Fitting a nanobody to a DUF5329 protein

A largely helical surface rich in polar and charged side chains poses a chemical problem: a binder must displace water from those groups and offer something worthwhile in exchange. The site considered here, on a DUF5329 domain-containing protein from Gammaproteobacteria, mixes such groups with a few aromatic rings and an adjoining loop.

Target sequence: MSRPARVIAILAALLAGTAYAVNDHAEIQHLLSTIGSSGCTFIRNGQDHPAEEAEDHLRMKYRRAGTRITTAEAFIERLASKSSWTGRPYLIRCGADAAVPSANWLTNRLDQFRTARSGT

Starting nanobody: QVQLQESGGGLVQAGGSLRLSCKASGIILSRYEVTWYRQAPGKERELVALIFTGGYSVTVDSVKGRFTISRDNVQNTVYLEMNNLKPEDTAVYYCNALRFSRGLDYWGQGTQVTVSS

Folding the sequences together gives this model.
Amino acid sequence: MSRPARVIAILAALLAGTAYAVNDHAEIQHLLSTIGSSGCTFIRNGQDHPAEEAEDHLRMKYRRAGTRITTAEAFIERLASKSSWTGRPYLIRCGADAAVPSANWLTNRLDQFRTARSGT
Amino acid sequence: QVQLQESGGGLVQAGGSLRLSCKASGIILSRYEVTWYRQAPGKERELVALIFTGGYSVTVDSVKGRFTISRDNVQNTVYLEMNNLKPEDTAVYYCNALRFSRGLDYWGQGTQVTVSS
């Protein structure tokens, strides 16, 4: 297991992202809505799920997390990236394209929503 | 060569309507997610609406109920129908076509929308 790279990446992301966490709820709601509206197949532990079911699942996890999840980055990393049970990455497959890690897909959605802040 | 061409902008009075078009050449647009962004002078570019390959769409709260994004796969075109336009909707509108798993990301040159009071 490669822990040092993840720790460094998390610290770097926190430092790079310390400027503003404004509208954190709005960002997380956008990610959840985008998941449910995507029409993509969400893959957890080798099981295919429709987009609407994936949204419901992640809303439940978000609700249960309460105040422990306050940023969109934390939502992606801690709730939407991999199974806490198996450690397997969550994947997303859209149309005929190859499956990709959900973390990468969601990070792109967040960047898309934040377009005004991508110039740093 | 891939090109996205926006059209349908112009000058309109408040309360009016416009339909923007984003017509693609060199790609099959139905395989892409398409997003409308806008940028007013002196302001940051912002997301307005997006449509997925399956036809589902998302709009931001500030335009919800007034703007509708749609696609016509036969015409290789995505539309933004803008109703009940307000002066704050004045901006250059850009379309973007994204195929994330392939790393493909194309932009149009923009079309001006001006809403007079």

Every structure and binding outcome below is a computer prediction, and none is a measurement. Residues are numbered sequentially along each chain, without an antibody numbering scheme. Each candidate makes one swap in the incumbent, the best design so far.

At the start, binder E33 in CDR1 forms a salt bridge with target R109. The binder's F52 in CDR2 and F100 in CDR3 both meet target W105, while its R99 pairs with target D97. From the framework, Y37 and L47 rest against target T115 and F113, respectively.

The first candidate is L50->G, removing a CDR2 leucine that grazes target Q112. Predicted affinity is lower, and no reliable binding arrangement emerges. The leucine may support neighbouring binder side chains, or glycine may loosen the backbone.

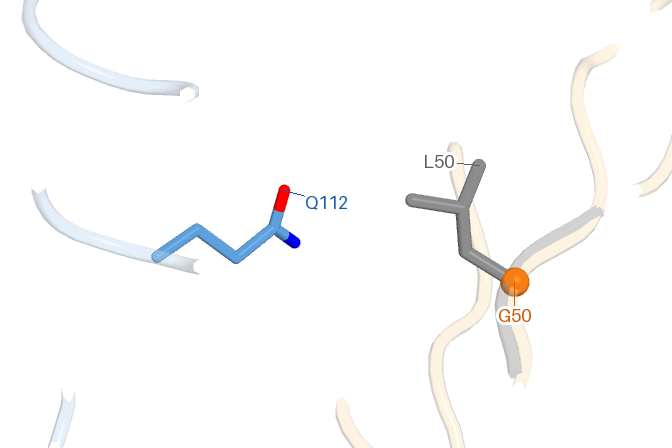
L50->G is laid onto the earlier pose near target Q112, with the old side chain gray, the new residue orange and the target's residues blue. These views use one predicted model apiece and draw its polar contacts as dashes; only those that persist from model to model count as bonds in the text.

Y56->G removes a CDR2 tyrosine that lies against target S37 and G39. This candidate is predicted to bind far more tightly and becomes the incumbent. Glycine keeps only a faint contact with target S37, so the gain probably comes from relieving crowding or letting the loop bend differently.

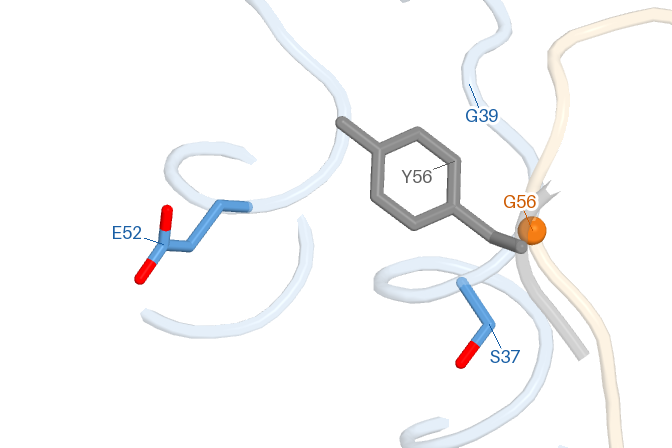
Y56->G is shown with target S37, G39 and E52.

F52->Q puts an amide in place of the ring that covers target T34, S37, S38 and W105. The predicted effect is negative. Glutamine hydrogen-bonds to target S37 and the T34 backbone, and contacts appear elsewhere, but it no longer reaches W105. The new bonds apparently cannot repay the lost aromatic packing.

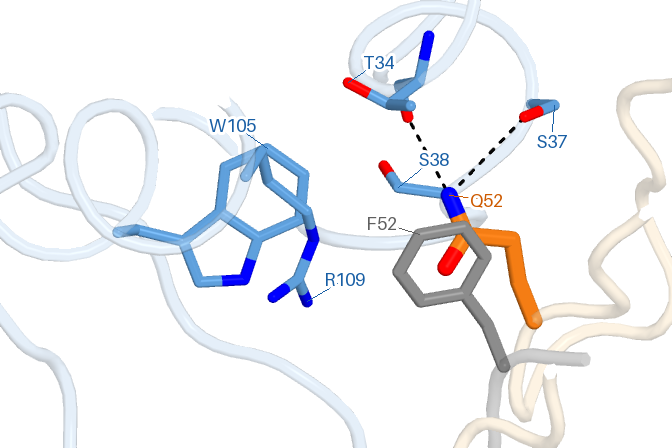
F52->Q is shown among target T34, S37, S38, W105 and R109.

In CDR1, T35->I replaces a threonine in marginal contact with target Q112. The swap is predicted to impair binding severely, leaving no dependable model of the complex. Isoleucine is larger and lacks the hydroxyl, either of which could be unwelcome beside a polar amide.

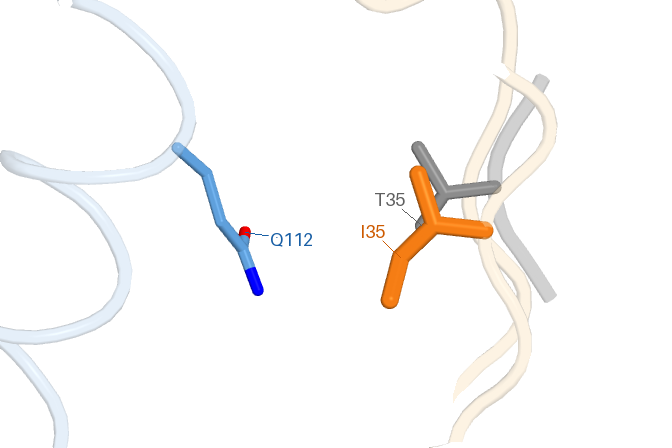
T35->I is shown beside target Q112.

F52->Y adds a hydroxyl to the CDR2 ring seated on target T34, S37, S38 and W105. Predicted affinity is much lower, and the binder's placement becomes uncertain. The space around the ring's tip may not accommodate an extra polar group.

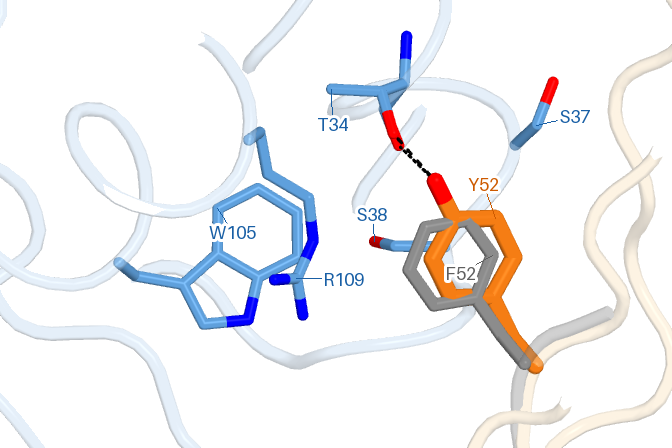
F52->Y is shown with target T34, S37, S38, W105 and R109.

E33->Y exchanges the CDR1 carboxylate that pairs with target R109 for a neutral aromatic group. The candidate is predicted to bind far more weakly. No convincing complex forms, plausibly because the arginine loses its counter-charge and faces a bulky ring instead.

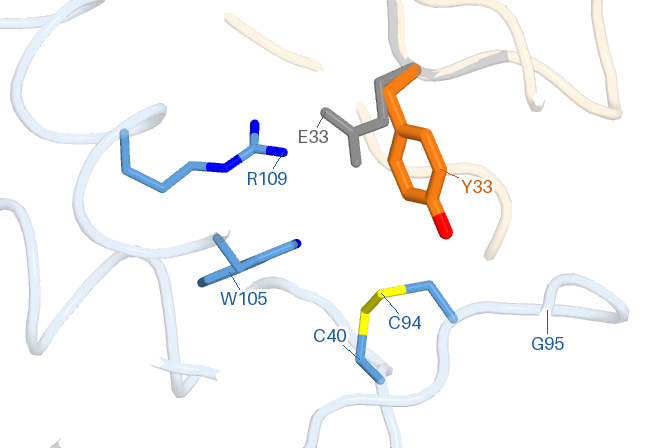
E33->Y is laid onto the earlier pose near target C40, C94, G95, W105 and R109.

In CDR3, L98->D changes a leucine that brushes target N108, R109 and Q112. The predicted effect is strongly negative, and the new contacts cannot be trusted. Although an arginine is nearby, stripping water from aspartate may cost more than any charge attraction returns.

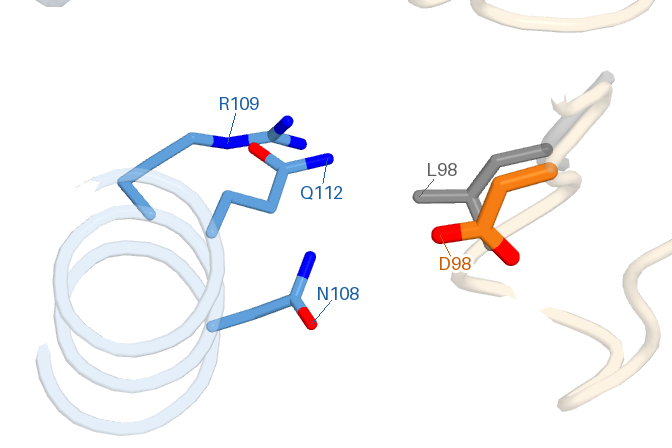
L98->D is shown with target N108, R109 and Q112.

S57->T adds a methyl group to a CDR2 serine that just reaches target S37. Predicted affinity is higher, and T57 joins G56 in the incumbent. A backbone hydrogen bond now links this position to target S37, and binder E44 meets target R117. The branched side chain may steady the backbone in a suitable shape.

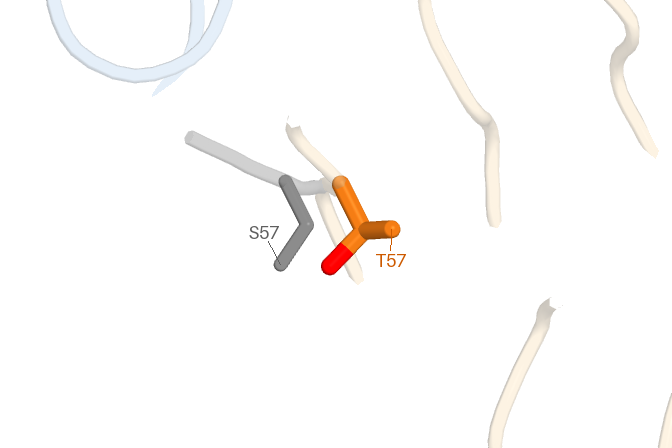
S57->T is shown with no target residue close enough to be drawn.

F100->R replaces the CDR3 ring nestled against target V100, N104, W105 and N108. This is predicted to impair binding greatly, and the model finds no settled arrangement. A flexible cation probably fills the ring's space poorly and may be repelled by target R109.

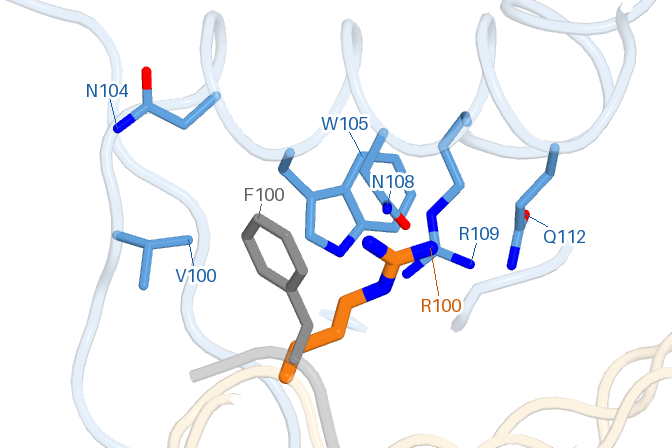
F100->R is laid onto the earlier pose among target V100, N104, W105, N108, R109 and Q112.

F52->Y is now tried with T57 present, again altering the ring on target T34, S37, S38 and W105. The predicted effect is strongly negative. This time the contacts are readable: tyrosine hydrogen-bonds to target T34 but loses W105, and binder E44 leaves target R117. As with glutamine, polar bonding seems to come at the expense of more valuable packing.

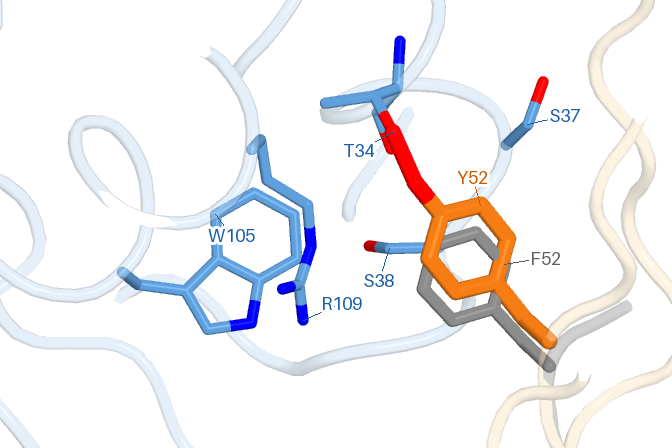
F52->Y is shown against target T34, S37, S38, W105 and R109.

S101->G removes the CDR3 side chain at a position hydrogen-bonded to target D97. Predicted affinity is far lower. Glycine makes no lasting contact and the binder shifts, so that its R99 loses packing against target D97 and its F100 parts from target N104. Added flexibility may unsettle the whole loop.

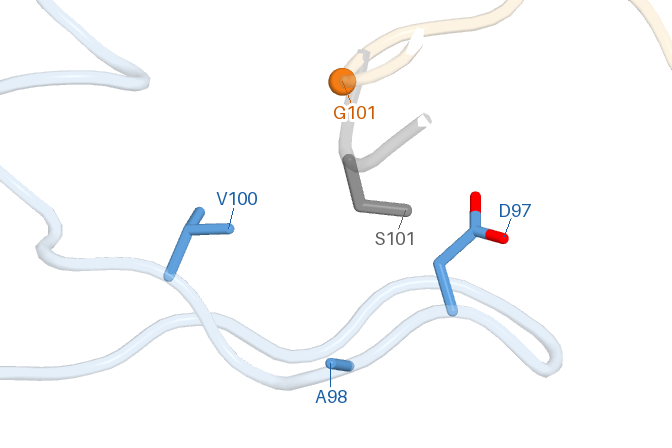
S101->G is shown near target D97, A98 and V100.

L98->V shortens the CDR3 leucine that skims target N108, R109 and Q112. The candidate is predicted to bind much more weakly. Valine holds no consistent contact, and the binder moves, gaining some contacts but losing those of its L47 with target F113 and its F52 and T57 with target S37. Together with the aspartate result, this suggests that leucine's size and shape help seat the binder.

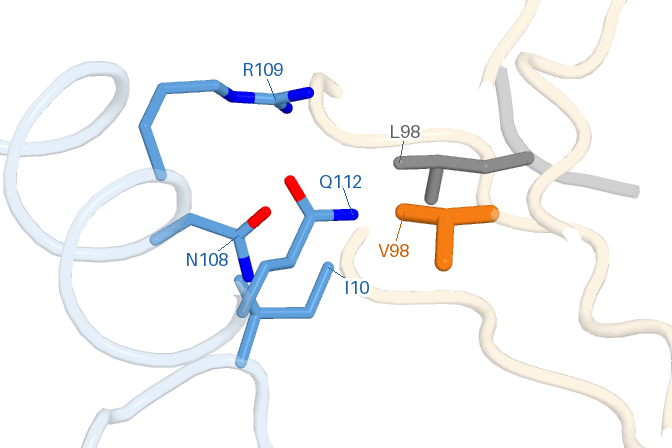
L98->V is shown with target I10, N108, R109 and Q112.

G56->E places an acidic side chain where CDR2 only lightly meets target S37. The swap is predicted to impair binding sharply, with no credible docked structure. Since tyrosine also fares much worse than glycine, this position probably needs either little bulk or glycine's backbone freedom.

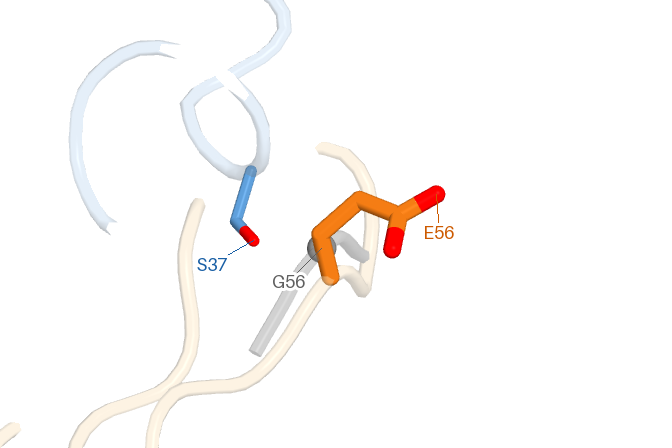
G56->E is shown beside target S37.

T35->I is repeated with T57 present, replacing the threonine at the edge of target Q112. Predicted affinity is again much lower, and the complex is unresolved. So faint a contact does not explain the loss, which may arise within the binder itself.

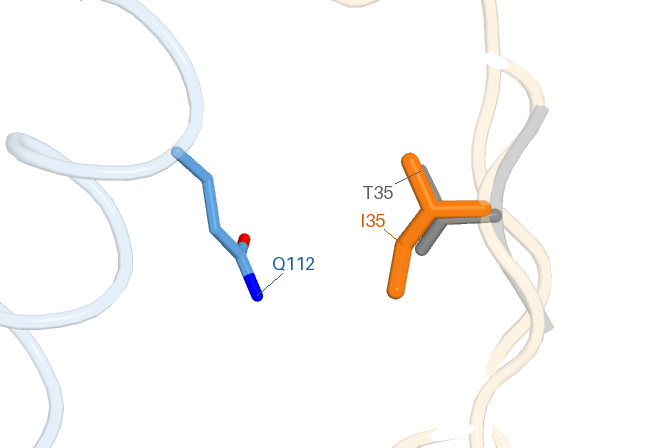
T35->I is shown next to target Q112.

S101->A takes only the hydroxyl from the CDR3 serine hydrogen-bonded to target D97. The predicted effect is positive, and A101 is carried forward with G56 and T57. Alanine rests against target D97, which gains a salt bridge from binder R102, although binder E44 loses target R117. A methyl group may preserve the backbone restraint that glycine lacks while freeing the carboxylate for arginine.

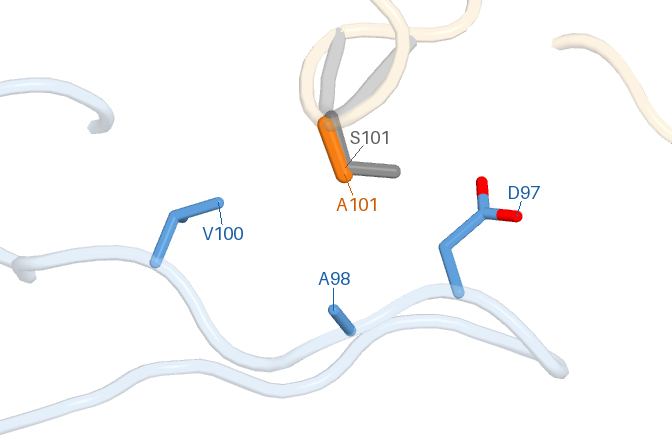
S101->A is shown near target D97, A98 and V100.

V58->H puts a polar ring in place of a CDR2 valine lying against target T34. This candidate is predicted to bind more weakly. Histidine keeps that contact and hydrogen-bonds to target H30 and S33, but binder L47 separates from target F113. The local gains may be outweighed by lost framework packing.

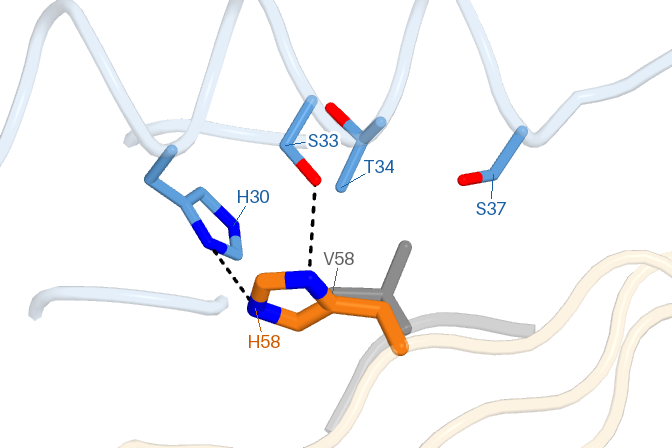
V58->H is shown with target H30, S33, T34 and S37.

The best design overall is Y56->G/S57->T/S101->A. It is predicted to bind far more tightly than the starting nanobody, and its interface is modelled with confidence.

Final nanobody: QVQLQESGGGLVQAGGSLRLSCKASGIILSRYEVTWYRQAPGKERELVALIFTGGGTVTVDSVKGRFTISRDNVQNTVYLEMNNLKPEDTAVYYCNALRFARGLDYWGQGTQVTVSS

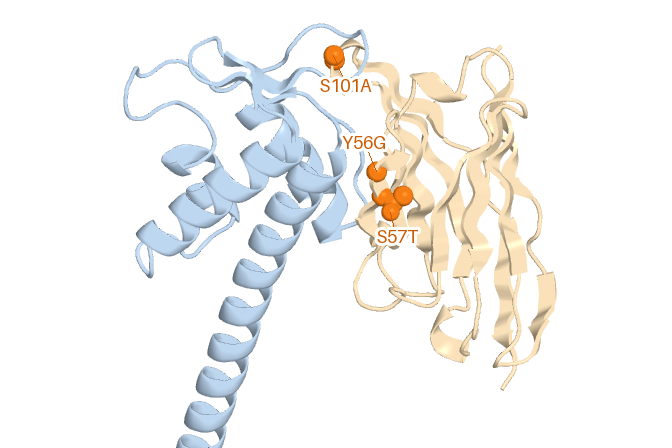
The final complex is shown with the target pale blue, the binder pale orange and the side chains that differ from the start as orange spheres.

Against this target, the predictions favor phenylalanines at binder positions 52 and 100, both touching target W105, with complementary charges nearby: binder E33 for target R109, and binder R99 and R102 for target D97. The framework contributes through L47 against target F113 and a backbone hydrogen bond from R45 to target A116. Around these anchors, the binder's preferred residues are compact: glycine at 56, threonine at 57, valine at 58 and alanine at 101.

The predictions also favor keeping binder T35, L50 and L98, however slight their contacts look. They argue against polar replacements for either phenylalanine, large side chains at 56 and glycine at 101, and against new hydrogen bonds that come at the cost of packing against the target's aromatic rings.